The target is a diguanylate cyclase from Shewanella hanedai, a type of enzyme that makes the bacterial messenger cyclic di-GMP.

Target sequence: MNSSKLTAIDDFKGINESFGHSGGDKALAKLADQLKKRVTTSYLARFSGAEFCSVISSKSLTENRSLLEEFKKEVSLLTLDYKDRELRFTVTVGGAEMGDKTTVKKWLTQADAAYQEALTKGGGGLVIHDS

Starting design, a 75-residue minibinder: GPLPPRKIEFEFAPEAPPAERYEVLQGFIEYMRDKGYEATLFAVEPDGLRPIDLEAVEDYPDAPEFELELEPPPR

Predicted starting complex, target first:
Amino acid sequence: MNSSKLTAIDDFKGINESFGHSGGDKALAKLADQLKKRVTTSYLARFSGAEFCSVISSKSLTENRSLLEEFKKEVSLLTLDYKDRELRFTVTVGGAEMGDKTTVKKWLTQADAAYQEALTKGGGGLVIHDS
Amino acid sequence: GPLPPRKIEFEFAPEAPPAERYEVLQGFIEYMRDKGYEATLFAVEPDGLRPIDLEAVEDYPDAPEFELELEPPPR
């Protein structure tokens, strides 16, 4: 069972203001590494900005939700050493399942809608579109 | 607030078949075009970006990276 997810760094502007653009770039690189390590994915897409789209495979919807919750928590516990300071960040995640008739476009639209809903929960949220 | 995206960078796993790469790129192109963007597809090569048609993606079975350059809708 495949699902797409949109993942974005919370308050990326604040990170850039506090650590400079090079600090923001390091946060993006760290998140990209975590996405590649944590889950097997057929692709990673990065929007210019702080958004990533990736695919996660799981046995069930329940496992999919648990994997995304675990991923989100793992990101919040990461630390970066940057110029003798500790940089930490959280992510907001919107997910959507790939159904039998779901095109990639529809999958992205649903994941974006889930992501927008997750943002209304004050950042660091996770919403999965359940069709 | 954040600026509209100007590009999407893709990195495909080596195991991703060309047909899957086609479907993914097609889906992102259609998704962005529904939002009013113009989208141009590039293959990423060691010496730079090569503009390609979506139909040519299957001619690059070993290329792991592609890029969409986006022009946001006019205001």

The site on the target combines an exposed strand edge, around Ser42 to Ser48, with a neighbouring helix bearing Val104, Lys105, Leu108, Thr109 and Asp112. The binder pairs its first strand with that edge and lays its first helix alongside. All structures and outcomes here come from computer prediction, with no assay behind them. Each design is built on and compared with the baseline, the best design so far.

## Design 1: positions 28 and 30

With leucine in place of both Phe28 and Glu30, predicted affinity is much lower. The binder's Phe28 reaches target Tyr43, Ala45, Phe47, Cys53, Val104 and Leu108, whereas leucine touches only Leu108. Position 30 still rests against target Lys105 but loses its complementary charge. Lost hydrophobic packing is a likely cause, though either substitution could contribute.

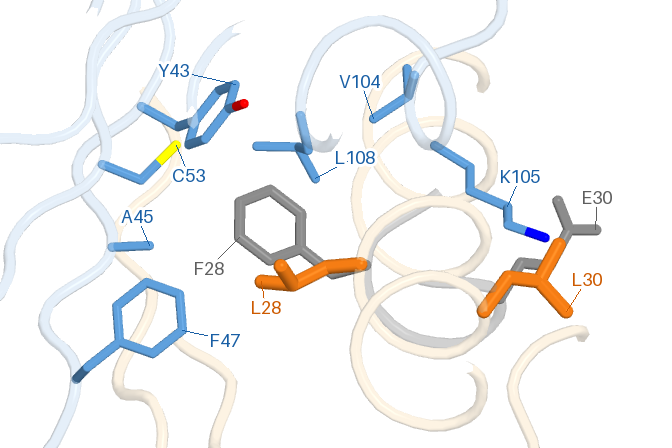
Leucine in place of Phe28 and Glu30, near target Tyr43, Phe47, Lys105 and Leu108, with old side chains gray, new ones orange and target residues blue. These views use one predicted model apiece and draw its polar contacts as dashes; the discussion ignores those that don't recur across predictions.

## Design 2: positions 13 and 27

Histidine in place of Ala13 and tyrosine in place of Gly27 are predicted to destabilize the complex greatly. His13 keeps alanine's contacts with target Ser42. Glycine only grazes the target helix, while Tyr27 packs against Val104, Trp107 and Leu108 and hydrogen-bonds to Tyr43. However, binder Phe28 loses target Val104, and binder Tyr31 and Lys7 lose hydrogen bonds to target Asp112 and Ser48. The added bulk may shift the binder.

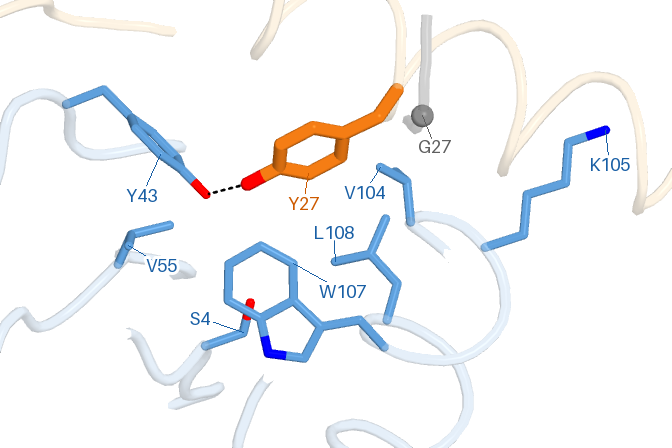
Tyrosine in place of Gly27, near target Tyr43, Val104, Trp107 and Leu108.

## Design 3: positions 11 and 27

Tyrosine in place of Glu11 and leucine in place of Gly27 make predicted binding much weaker. Tyr11 trades a salt bridge with target Lys36 for packing. Leu27 meets target Val104, which binder Phe28 again loses, and binder Tyr31 loses its contacts with target Thr109 and Asp112. This also suggests crowding between the helices.

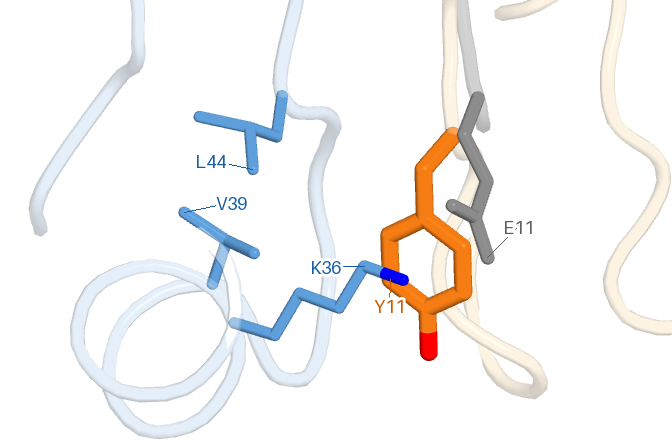
Tyrosine in place of Glu11, near target Lys36, Val39 and Leu44.

## Design 4: positions 8 and 27

Predicted affinity is lower with valine in place of Ile8 and serine in place of Gly27. Val8 still packs against target Phe47. Ser27 contacts target Val104 and Lys105, while binder Asp34 stops packing on that lysine. Even a small side chain may be intrusive at position 27, although the shorter valine could also matter.

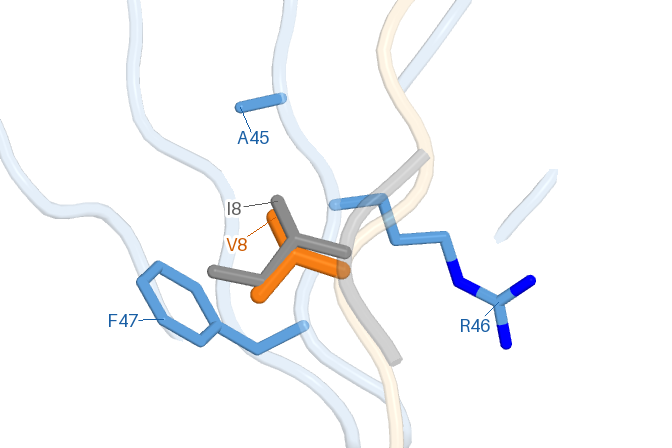
Valine in place of Ile8, near target Ala45, Arg46 and Phe47.

## Design 5: positions 6 and 11

Tryptophan in place of Arg6 and arginine in place of Glu11 leave predicted binding about the same. Trp6 keeps a hydrogen bond to target Ser48 and adds packing there. Arg11 turns the salt bridge with target Lys36 into a meeting of like charges, but its backbone still pairs with Leu44. The bridge seems dispensable, unless new packing offsets its loss.

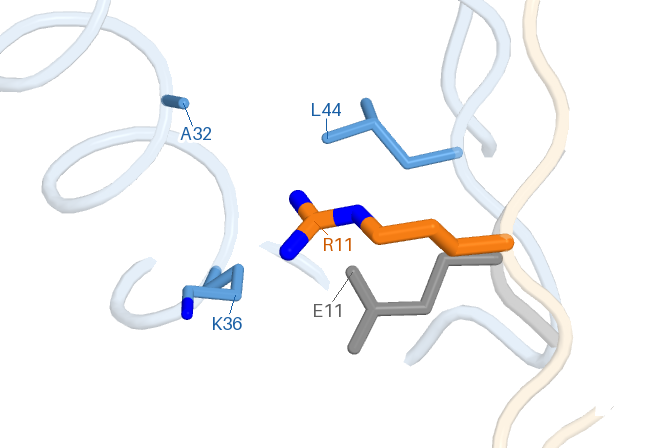
Arginine in place of Glu11, near target Ala32, Lys36 and Leu44.

## Design 6: positions 9 and 23

With glutamine in place of Glu9 and aspartate in place of Glu23, predicted affinity is essentially unchanged. Position 9 binds target Arg46 backbone to backbone, which glutamine does equally well, and either acid at 23 merely brushes target Val104. Elsewhere, binder Arg6 gains a salt bridge with target Glu51, and binder Asp34 loses its packing on Lys105.

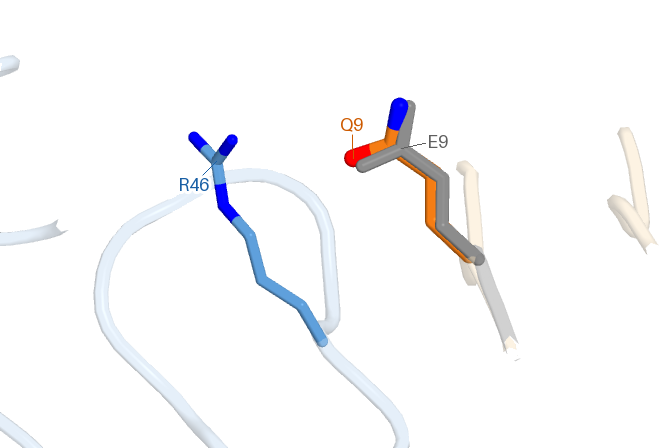
Glutamine in place of Glu9, beside target Arg46.

## Design 7: positions 16 and 28

Serine in place of Ala16 and glycine in place of Phe28 are predicted to destabilize the complex. Position 16 stays at the fringe of target Ser42. Gly28 gives up the ring's hydrophobic contacts and scarcely reaches target Leu108, making it the likelier cause. The penalty is smaller than in design 1, so the Glu30 substitution may have mattered there.

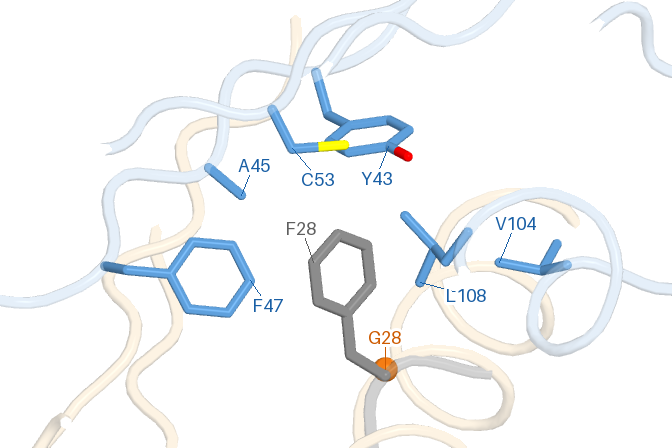
Glycine in place of Phe28, facing target Tyr43, Ala45, Phe47, Cys53, Val104 and Leu108.

## Design 8: positions 8 and 11

Predicted binding is weaker with leucine in place of Ile8 and aspartate in place of Glu11. Leu8 still meets target Phe47, and Asp11 keeps the Lys36 salt bridge, but binder Phe28 loses Phe47. Leucine's different branching may disturb this hydrophobic cluster, though the contacts do not settle the cause.

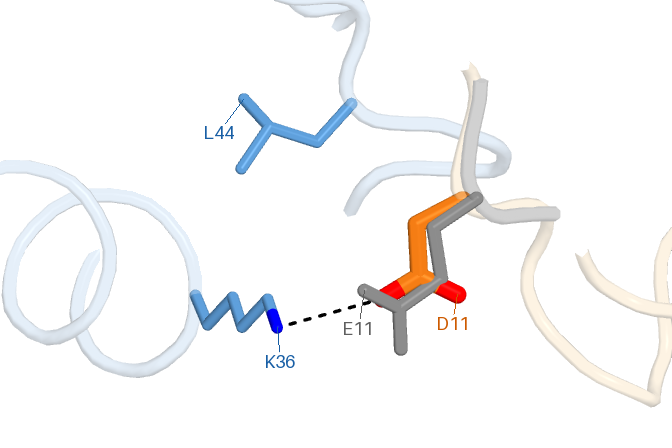
Aspartate in place of Glu11, near target Lys36 and Leu44.

## Design 9: positions 11 and 31

Aspartate in place of Glu11 and tryptophan in place of Tyr31 have little effect on predicted affinity. This time Asp11 makes no salt bridge with target Lys36. Trp31 gives up tyrosine's Thr109 contact and Asp112 hydrogen bond, packing instead against target Phe47, Leu108 and Asp112, while binder Phe28 loses Phe47. The larger ring appears to be an even exchange.

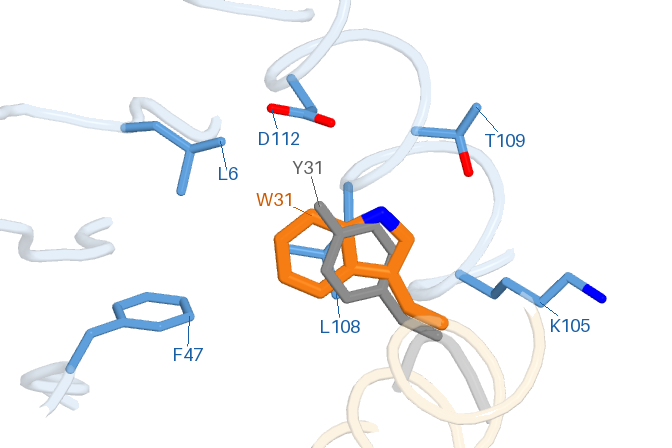
Tryptophan in place of Tyr31, near target Phe47, Leu108, Thr109 and Asp112.

## Design 10: positions 12 and 30

Isoleucine in place of Phe12 and glutamine in place of Glu30 lower predicted affinity sharply. The binder cannot be placed with confidence, so its new contacts are unknown. In the baseline, Phe12 packs against target Tyr43 and Glu30 against target Lys105. Losing the ring, the charge or both could be responsible.

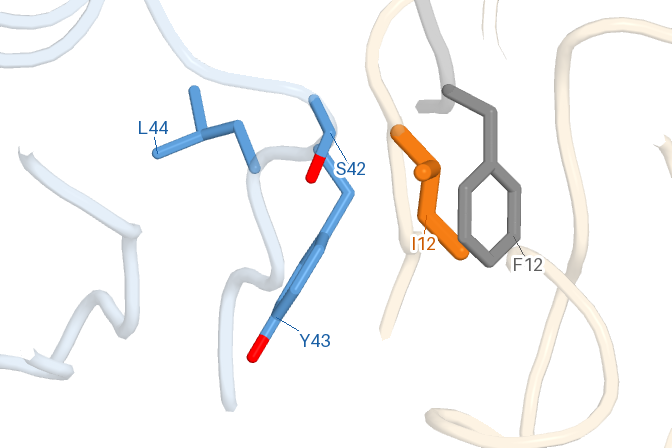
Isoleucine in place of Phe12, laid onto the baseline pose near target Ser42, Tyr43 and Leu44.

## Design 11: positions 5 and 10

With tryptophan in place of Pro5 and arginine in place of Phe10, predicted binding is far weaker. No reliable binding mode emerges. Baseline Pro5 only skims target Phe47 and Ser48, whereas Phe10 covers target Ala45. A charge would plausibly sit badly on that nonpolar spot, but the tryptophan cannot be ruled out.

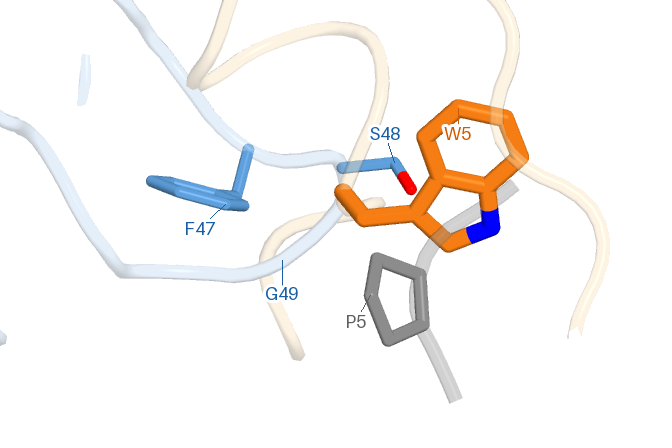
Tryptophan in place of Pro5, laid onto the baseline pose near target Phe47, Ser48 and Gly49.

## Design 12: positions 9 and 28

Methionine in place of Glu9 and valine in place of Phe28 give lower predicted affinity. Met9 preserves the backbone pairing with target Arg46. Val28, like leucine before it, retains only target Leu108. Hydrophobicity alone seems insufficient here without the ring's reach from the target's helix to its strands.

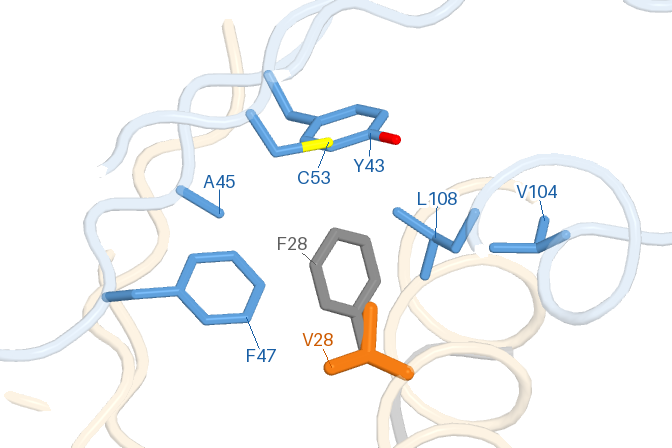
Valine in place of Phe28, facing target Tyr43, Ala45, Phe47, Cys53, Val104 and Leu108.

## Design 13: positions 9 and 27

The complex is predicted to be strongly destabilized by aspartate in place of Glu9 and leucine in place of Gly27. The binder's position is too uncertain to assign contacts. Leucine may again crowd the target helix around Val104, and aspartate, a poor strand former, could weaken the pairing with target Arg46.

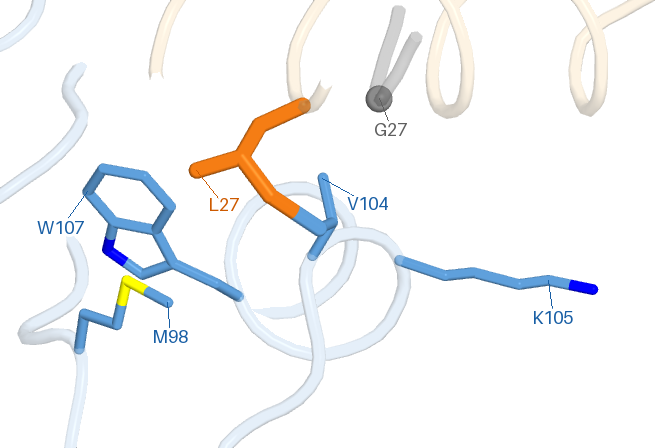
Leucine in place of Gly27, near target Met98, Val104, Lys105 and Trp107.

## Design 14: positions 11 and 32

Tyrosine in place of Glu11 and phenylalanine in place of Met32 weaken predicted binding. Tyr11 keeps its backbone bond to target Leu44 but loses the Lys36 salt bridge. Phe32 packs against target Phe47, which methionine hardly reaches, yet binder Lys35 loses its salt bridge with target Asp112. The extra ring may nudge the binder's helix, though neither substitution is isolated.

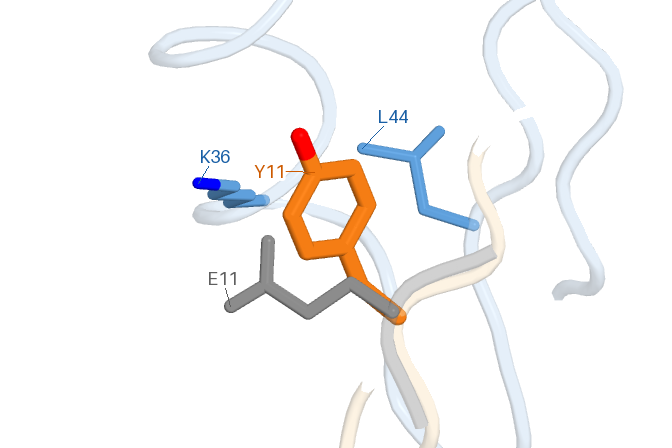
Tyrosine in place of Glu11, near target Lys36 and Leu44.

## Design 15: positions 13 and 31

With leucine in place of Ala13 and methionine in place of Tyr31, predicted affinity is lower. Leu13 keeps target Ser42 and adds Thr41. Met31 holds target Leu108 but loses Thr109 and Asp112, while binder Phe28 and Asp34 stop packing on target Val104 and Lys105, respectively. A flexible chain probably supports this helix contact less well than a ring.

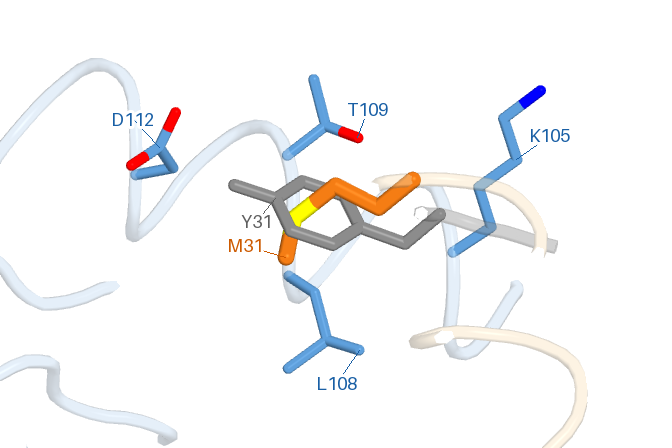
Methionine in place of Tyr31, near target Lys105, Leu108, Thr109 and Asp112.

## Design 16: positions 31 and 73

With phenylalanine in place of Tyr31 and alanine in place of Pro73, predicted affinity is higher. Phe31 keeps target Leu108 and Thr109 and packs against Asp112 instead of hydrogen-bonding to it, suggesting that the ring matters more than the hydroxyl. Binder Arg6 also gains a salt bridge with target Glu51. Position 73 has no lasting target contact, though an indirect effect is possible. Both substitutions enter the baseline.

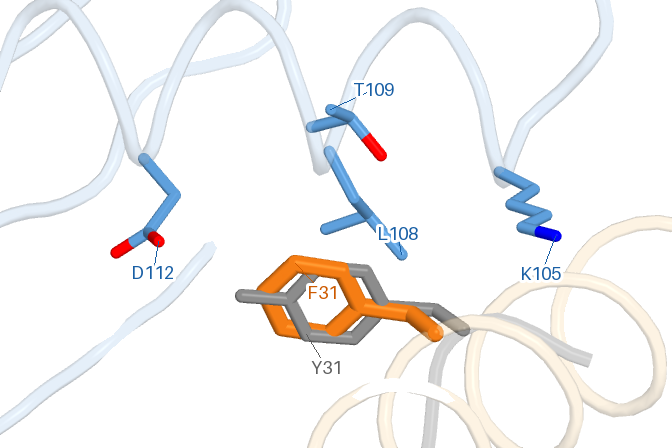
Phenylalanine in place of Tyr31, near target Lys105, Leu108, Thr109 and Asp112.

## Design 17: positions 13 and 51

Leucine in place of Ala13 and arginine in place of Pro51 are predicted to stabilize the complex further. Leu13 keeps the backbone bond to target Ser42 and extends its packing along the loop to Val39, Thr40 and Thr41. Binder position 51 stays clear of the interface. The wider coverage is the likelier explanation, which would point to Met31 as the liability in design 15, but Arg51 could act indirectly. Both substitutions are kept.

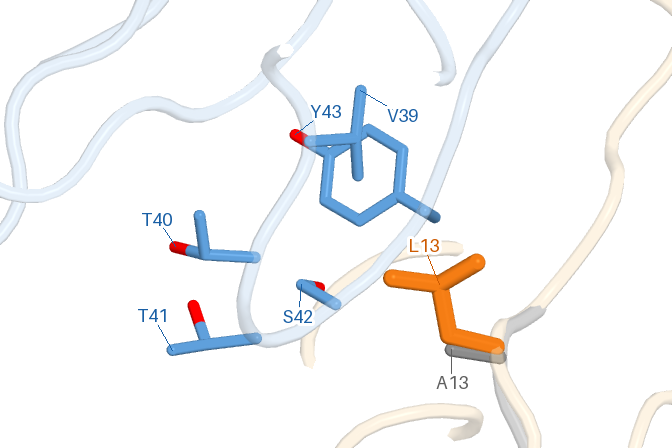
Leucine in place of Ala13, near target Val39, Thr40, Thr41, Ser42 and Tyr43.

## What the predictions favor

Design 17 is the best overall. It carries Leu13, Phe31, Arg51 and Ala73, with a confidently modelled interface and stronger predicted binding than the start.

Final sequence: GPLPPRKIEFEFLPEAPPAERYEVLQGFIEFMRDKGYEATLFAVEPDGLRRIDLEAVEDYPDAPEFELELEPAPR

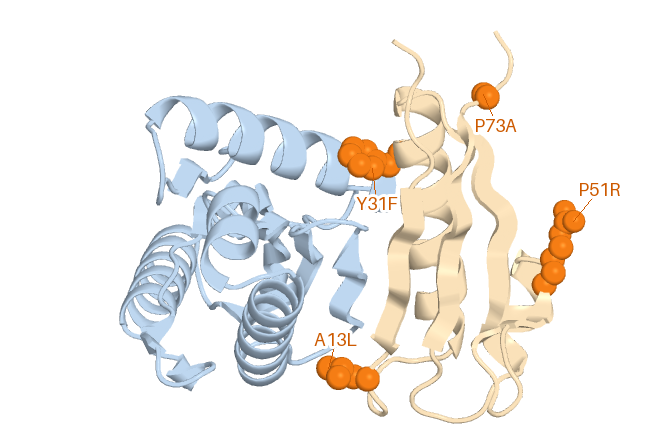
The final complex, with the target pale blue, the binder pale orange and side chains that differ from the start as orange spheres.

Because substitutions come in pairs, preferences at single positions are inferences. The predictions favor a binder strand whose positions 7, 9, 11 and 13 pair backbones with target Ser48, Arg46, Leu44 and Ser42. Between them, nonpolar Ile8, Phe10 and Phe12 cover target Phe47, Ala45 and Tyr43. Positions 9 and 11 tolerate some change of charge, and leucine at 13 suits the target loop when position 31 is phenylalanine.

On the binder's helix, the predictions favor glycine at 27 for a close approach, phenylalanine at 28 to span the target's hydrophobic patch, and an aromatic ring at 31, preferably phenylalanine, over target Leu108. Binder Glu30 and Asp34 complement target Lys105, and binder Lys35 pairs with target Asp112.

They argue against any added side chain at 27, a smaller one at 28, or methionine at 31. Replacing Ile8, Phe10, Phe12, Glu30 or Met32 also accompanies weaker predicted binding. Added contacts appear useful only when the existing packing survives.